# Designing a minibinder against amoebiasin-1

A tryptophan in a loop is the landmark of this site on the putative amoebiasin-1 of Entamoeba invadens. Nearby lie a short proline-threonine-threonine helix and a sheet with several hydrophobic side chains. A 93-residue minibinder faced this surface with its second and third helices.

Target sequence: MSLTEKNNGQTIQMTFGQKQKITLNGNPTTGYSWMVIESTGVTADIDYVQDPCEPGMCGVPGTYTITLTATQRGEGQIVLAYKRAWETKAPASKFSLKLSIL

Starting binder: MSEEEKKALEKILEQLEEIYEKAKKKLKEKYDIESDNFEEFTPDLMILIQSKRLIDFIKKVINNPSIASELIVQNLRVVQKQLVKLLKNIVYQ

This is the structural model for those sequences.
Amino acid sequence: MSLTEKNNGQTIQMTFGQKQKITLNGNPTTGYSWMVIESTGVTADIDYVQDPCEPGMCGVPGTYTITLTATQRGEGQIVLAYKRAWETKAPASKFSLKLSIL
Amino acid sequence: MSEEEKKALEKILEQLEEIYEKAKKKLKEKYDIESDNFEEFTPDLMILIQSKRLIDFIKKVINNPSIASELIVQNLRVVQKQLVKLLKNIVYQ
Repeated sequence: MSLTEKNNGQTIQMTFGQKQKITLNGNPTTGYSWMVIESTGVTADIDYVQDPCEPGMCGVPGTYTITLTATQRGEGQIVLAYKRAWETKAPASKFSLKLSIL
Repeated sequence: MSEEEKKALEKILEQLEEIYEKAKKKLKEKYDIESDNFEEFTPDLMILIQSKRLIDFIKKVINNPSIASELIVQNLRVVQKQLVKLLKNIVYQ
């Protein structure tokens, strides 16, 4: 029941207090990270797990798990950006959802 | 920037700097490096370089509160946790 990149831009229904997972790929060795740039009606917890790697070959991509928790009824939004925190240029990628929170 | 947000940034900076210095010492020994001008030859050196960039940025935010926000602080916590995890793998594995 995890959303992926294929759900980008969709409208999702949630109920108050519901948790929703989003799974996105990334590699923080490069300095890039999925981070929140807008959040309305939800809070987000972001965790990263590196894919299994051979000893001495660590530095491979991994999986970001973003867990949304619905905190306000009504229309909400989440916008995630894949970028380096210290850079101001446009993100390499974005992921967004519109939320209907009952 | 609130006092609570400033304290949070100072704490994540302290934690990051502590593990960063341990990782730096270990990698200088591993690769026989004398200077702090690291090259991005291997993933562990890349992690060290990105961690230094994050350290410098957190210091910049602390010293320039006008660029701080609740969202920026939350995002810095997330990035810091990721790099601390990677740095710990360098130090302890």

The structures and effects described here were predicted by a model, and nothing was measured. Each variant carried one binder edit and was compared with the reference, the best design up to that point.

## 1. I47N

Binder I47, in helix 2, packed against target T29. With asparagine there, the variant ranked about the same, and the reference was kept. N47 still packed on T29 and added a hydrogen bond to it. Binder Q50 gained bonds to the backbone of target T29 and T30, while binder M46 lost its contact with T30. The polar gains may simply have offset weaker hydrophobic packing.

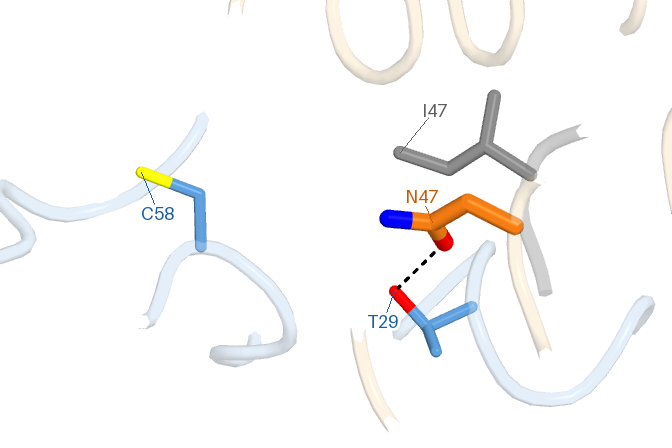
I47N near target T29 and C58, with the old side chain in gray, the new one in orange and target residues in blue. Throughout, dashed lines are the polar contacts of just the one model drawn; the text goes by what most predictions agree on, which may be fewer bonds.

## 2. L76N

In helix 3, binder L76 only grazed target A85. The change to asparagine ranked far worse and was dropped. The model could no longer place the binder with confidence. So slight a contact hardly explains this; the leucine may instead have helped hold the binder's helices together, a job poorly suited to a polar amide.

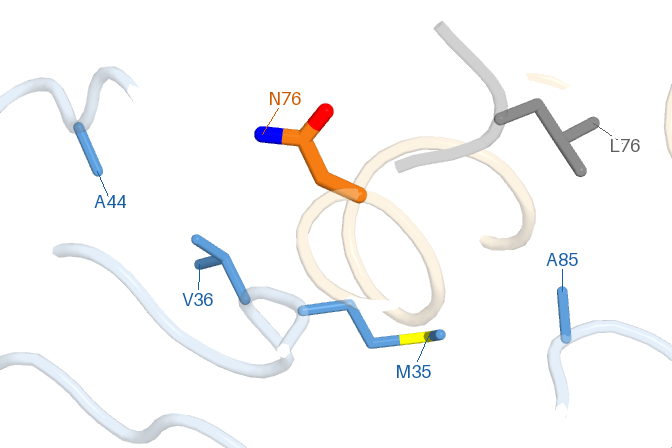
L76N laid onto the earlier design's pose, with target M35, V36, A44 and A85.

## 3. L54M

Binder L54 rested on target W86 from helix 2. Predicted affinity decreased with methionine, so leucine stayed. M54 also packed on W86, leaving the loss unexplained by the contacts. One possibility is that a flexible, unbranched chain costs more to hold still against the indole ring.

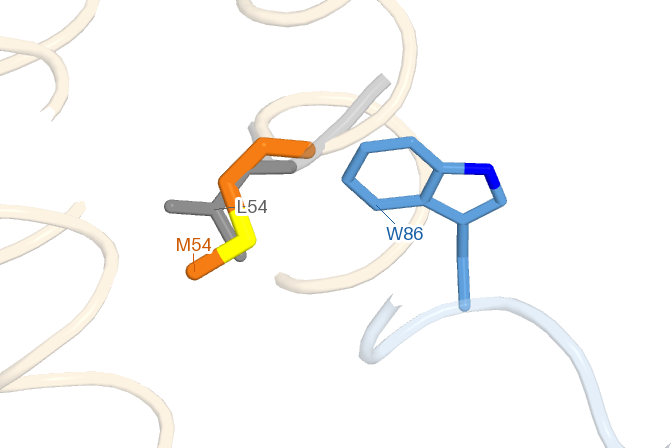
L54M beside target W86.

## 4. N75D

From helix 3, binder N75 packed on target M35 and hydrogen-bonded to the backbone of V36. Aspartate was expected to reduce affinity sharply and was not kept. No reliable pose emerged for this variant. Aspartate has nearly the same shape but lacks the amide's hydrogen-bond donor, and its charge would probably sit badly against a backbone carbonyl and a hydrophobic neighbor.

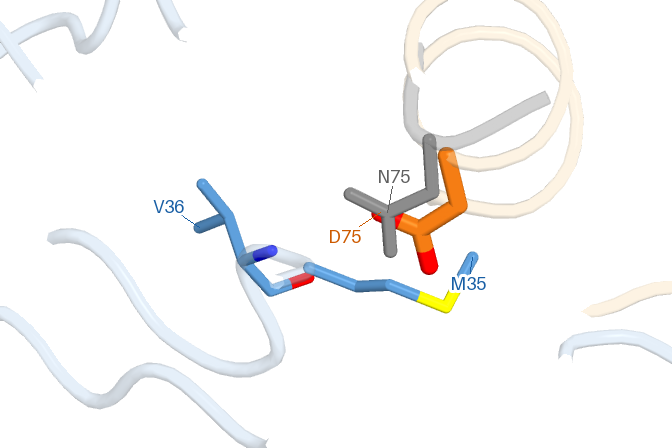
N75D with target M35 and V36.

## 5. R53P

Binder R53, in helix 2, packed on target W86 but also lay close to the like charge of target R84. The proline variant ranked worse and was set aside. P53 still touched W86, yet binder M46 lost its packing on target T29, and binder Q50 its packing on W86. Proline probably distorted the helix, outweighing any relief from charge repulsion.

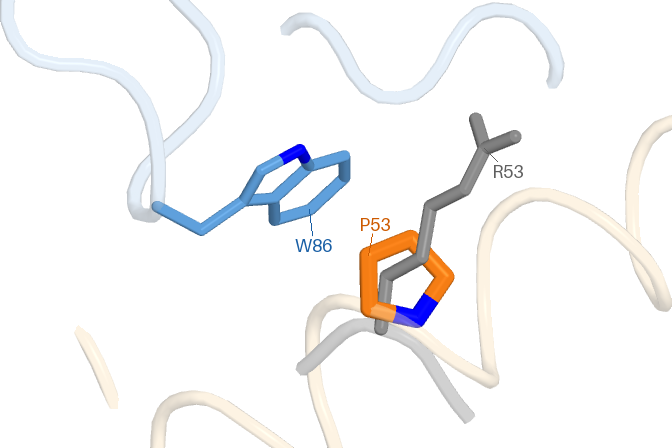
R53P next to target W86.

## 6. Q50N

Binder Q50, in helix 2, lay against target T30, G31 and W86. Shortening it to asparagine was expected to enhance affinity, and this variant became the reference. N50 hydrogen-bonded to the backbone of T29 and T30 while still packing on G31 and W86. A polar group held closer to the helix may meet that backbone with less strain. The bonds alone are unlikely to be the whole reason, since Q50 made them in the I47N variant without an overall gain.

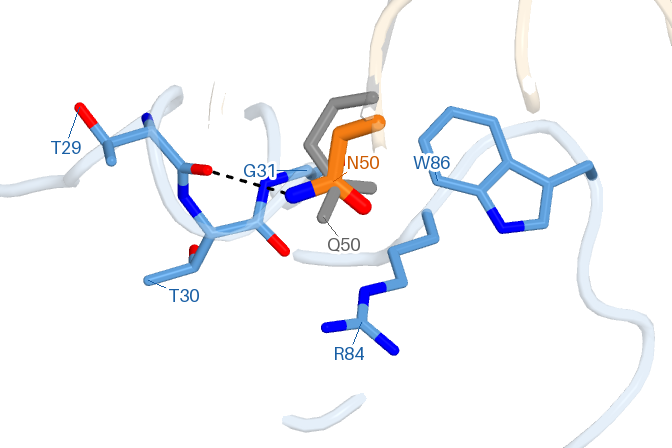
Q50N among target T29, T30, G31, R84 and W86.

## 7. Q74F

Binder Q74, in helix 3, had only a glancing contact with target A44. With phenylalanine, predicted affinity increased, and the edit was carried forward. F74 packed on target V36, although binder Q93 lost a contact with target P55. The ring likely covered a hydrophobic part of the sheet that glutamine had left largely unused.

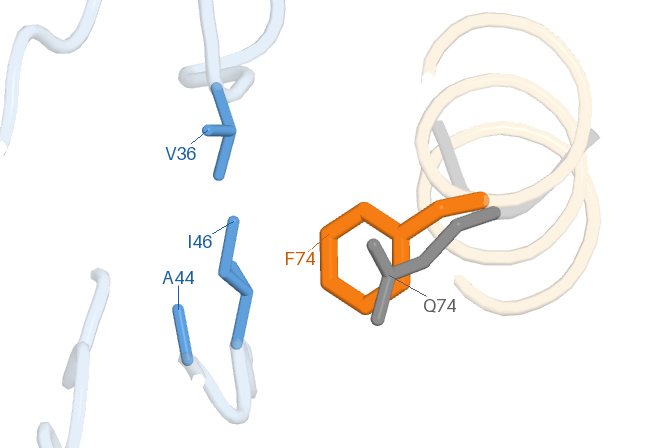
Q74F with target V36, A44 and I46.

## 8. N89D

Farther along helix 3, binder N89 brushed target Q50. Aspartate made no clear difference to the ranking, and asparagine was retained. D89 touched the same residue just as lightly, suggesting that this position was exposed enough for water to accommodate a charge.

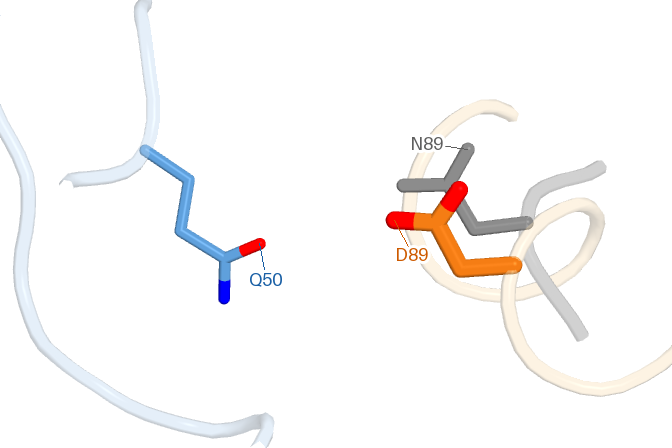
N89D near target Q50.

## 9. Q82T

Binder Q82, in helix 3, hydrogen-bonded to target S33 and Y64 and packed on Y48 and Y64. Threonine ranked better, giving a new reference. T82 gave up those hydrogen bonds and packed on target P28 and Y48, while binder F74 gained contact with target A44. The compact side chain may have let the helix settle more snugly on the sheet, which could be worth more than polar bonds that compete with water.

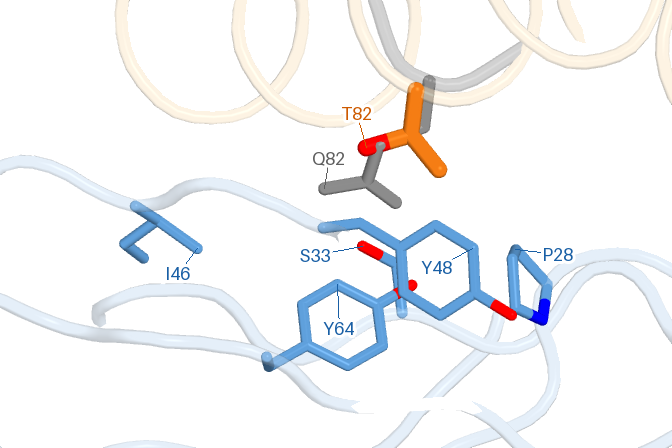
Q82T among target P28, S33, I46, Y48 and Y64.

## 10. N50H

Binder N50 bonded to the backbone of target T29 and T30 and packed on G31 and W86. Histidine left predicted affinity essentially unchanged, so N50 remained. H50 preserved those contacts, adding a bond to the G31 backbone and packing on T30. Histidine can present a donor at much the same reach as asparagine, which may explain why either served.

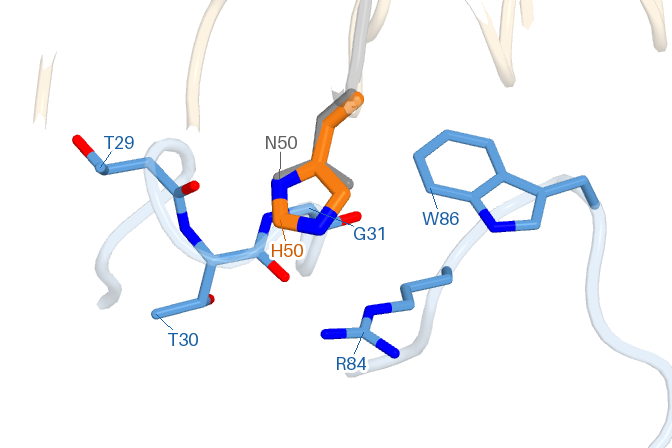
H50 replacing N50, with target T29, T30, G31, R84 and W86.

## 11. L83H

Binder L83, in helix 3, barely reached target P28. The histidine variant ranked level with the reference and was not adopted. H83 stayed just as marginal, while packing lapsed between binder F74 and target A44, and between binder N75 and target V36. Position 83 appeared to contribute little to the interface.

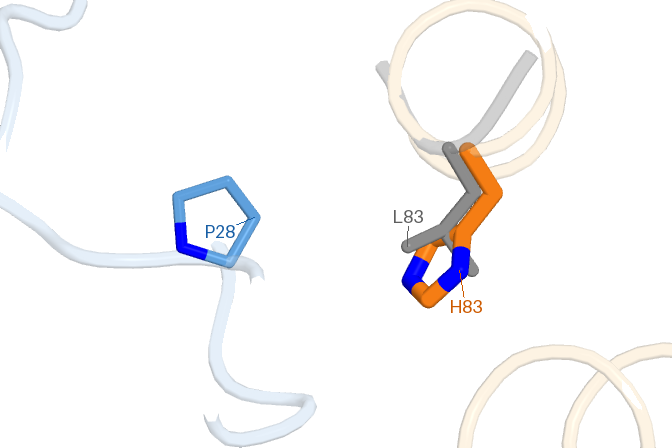
L83H beside target P28.

## 12. D44G

Binder D44, in helix 2, had no lasting contact with the target. Glycine was expected neither to help nor to hurt, and the reference stood. G44 was similarly detached. Elsewhere, binder K81 formed a salt bridge with target D47, and binder N75 stopped packing on target V36. These shifts were apparently minor or canceled out.

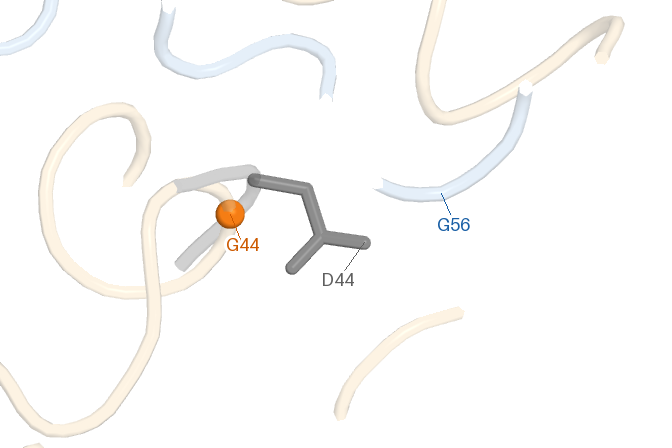
D44G near target G56.

## 13. N89L

Binder N89, still lightly touching target Q50, was next changed to leucine. The ranking hardly moved, and the edit was left behind. L89 packed on target C58, but binder F74 lost target A44 and binder N75 lost its packing on target V36. A hydrophobic contact at the rim seemed to offer no net benefit.

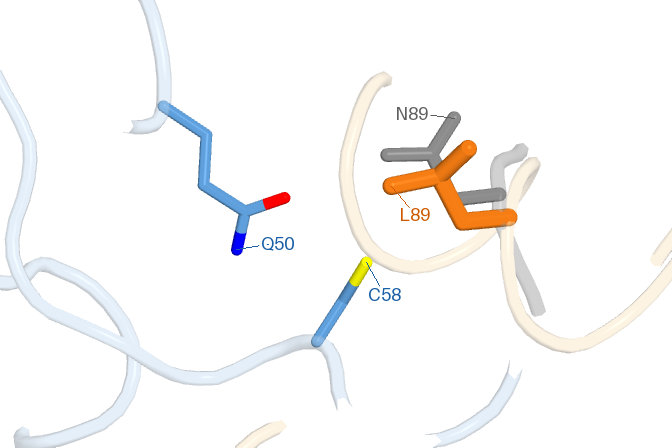
N89L with target Q50 and C58.

## 14. K85Q

Binder K85, in helix 3, formed a salt bridge with target D47 and a hydrogen bond to the backbone of Y48. Predicted affinity held steady with glutamine, so lysine was kept. Q85 retained the backbone bond, and binder K81 took over the salt bridge, possibly compensating for the lost charge. Binder F74 also gained packing on target I46, while binder N75 lost its packing on target V36.

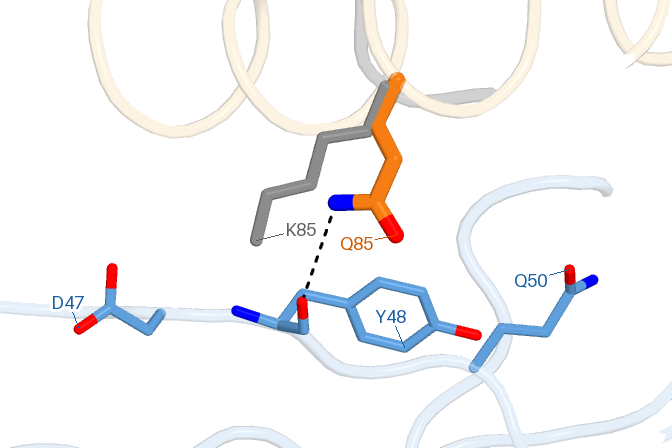
K85Q with target D47, Y48 and Q50.

## 15. L54F

Binder L54, packed on target W86, was this time replaced by phenylalanine. The variant ranked about the same and did not displace the reference. F54 reached target A85 as well as W86, and binder F74 picked up target I46. Together with L54M, this suggested that a branched or aromatic side chain suits the spot better than a flexible one, with no reward for extra bulk.

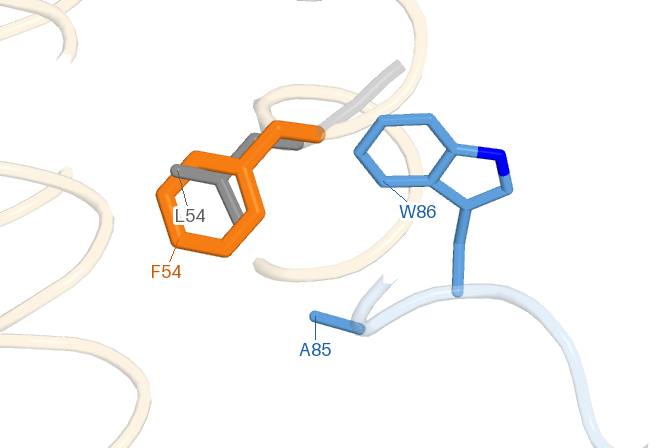
L54F against target A85 and W86.

## 16. Q93S

The binder's C-terminal Q93 made no stable target contact in the reference. Serine had no evident effect on predicted affinity and was not carried forward. S93 skimmed target G56, and binder N75 lost its packing on target V36. The terminus was probably too loosely held to matter.

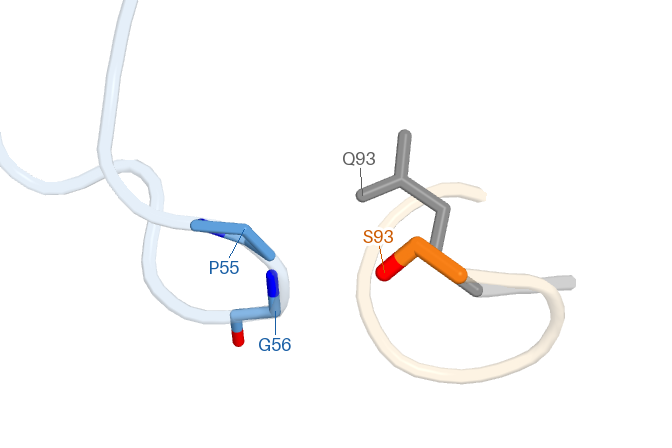
Q93S near target P55 and G56.

## The best design

The best design combined Q50N, Q74F and Q82T. It ranked far better than the starting binder, and its interface was predicted with confidence.

Final binder: MSEEEKKALEKILEQLEEIYEKAKKKLKEKYDIESDNFEEFTPDLMILINSKRLIDFIKKVINNPSIASELIVFNLRVVQKTLVKLLKNIVYQ

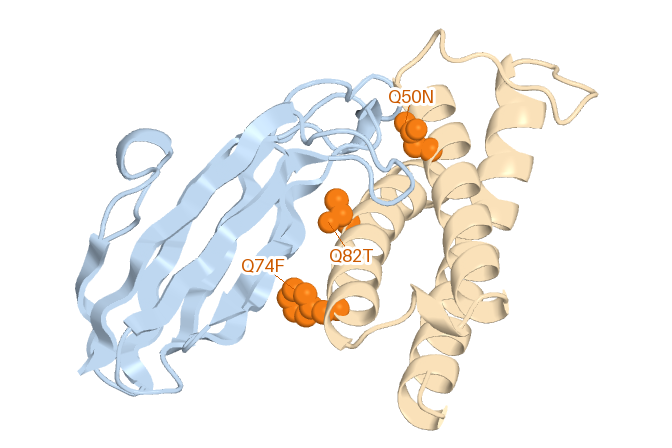
The final complex, with the target in pale blue, the binder in pale orange and side chains that differ from the start as orange spheres.

## What the target wants

Along binder helix 2, the predictions favored asparagine or histidine at position 50, bonding to the backbone of target T29 and T30. They also favored leucine or phenylalanine at 54 against target W86, which binder R53 and F57 helped to cover.

Along helix 3, they favored phenylalanine at 74 over target V36 and A44, a neutral amide at 75 by the V36 backbone, and compact threonine at 82 against target P28 and Y48. Lysine or glutamine at 85 bonded to the Y48 backbone, with a binder lysine pairing with target D47 in either case. Binder M46, L71, V78 and L86 supplied further hydrophobic packing but were never varied.

The predictions argued most strongly against aspartate at binder position 75 and asparagine in place of L76, and also against proline at 53 and methionine at 54. The edits tried at binder positions 44, 47, 83, 89 and 93 changed little, and an added contact did not by itself make a design rank better.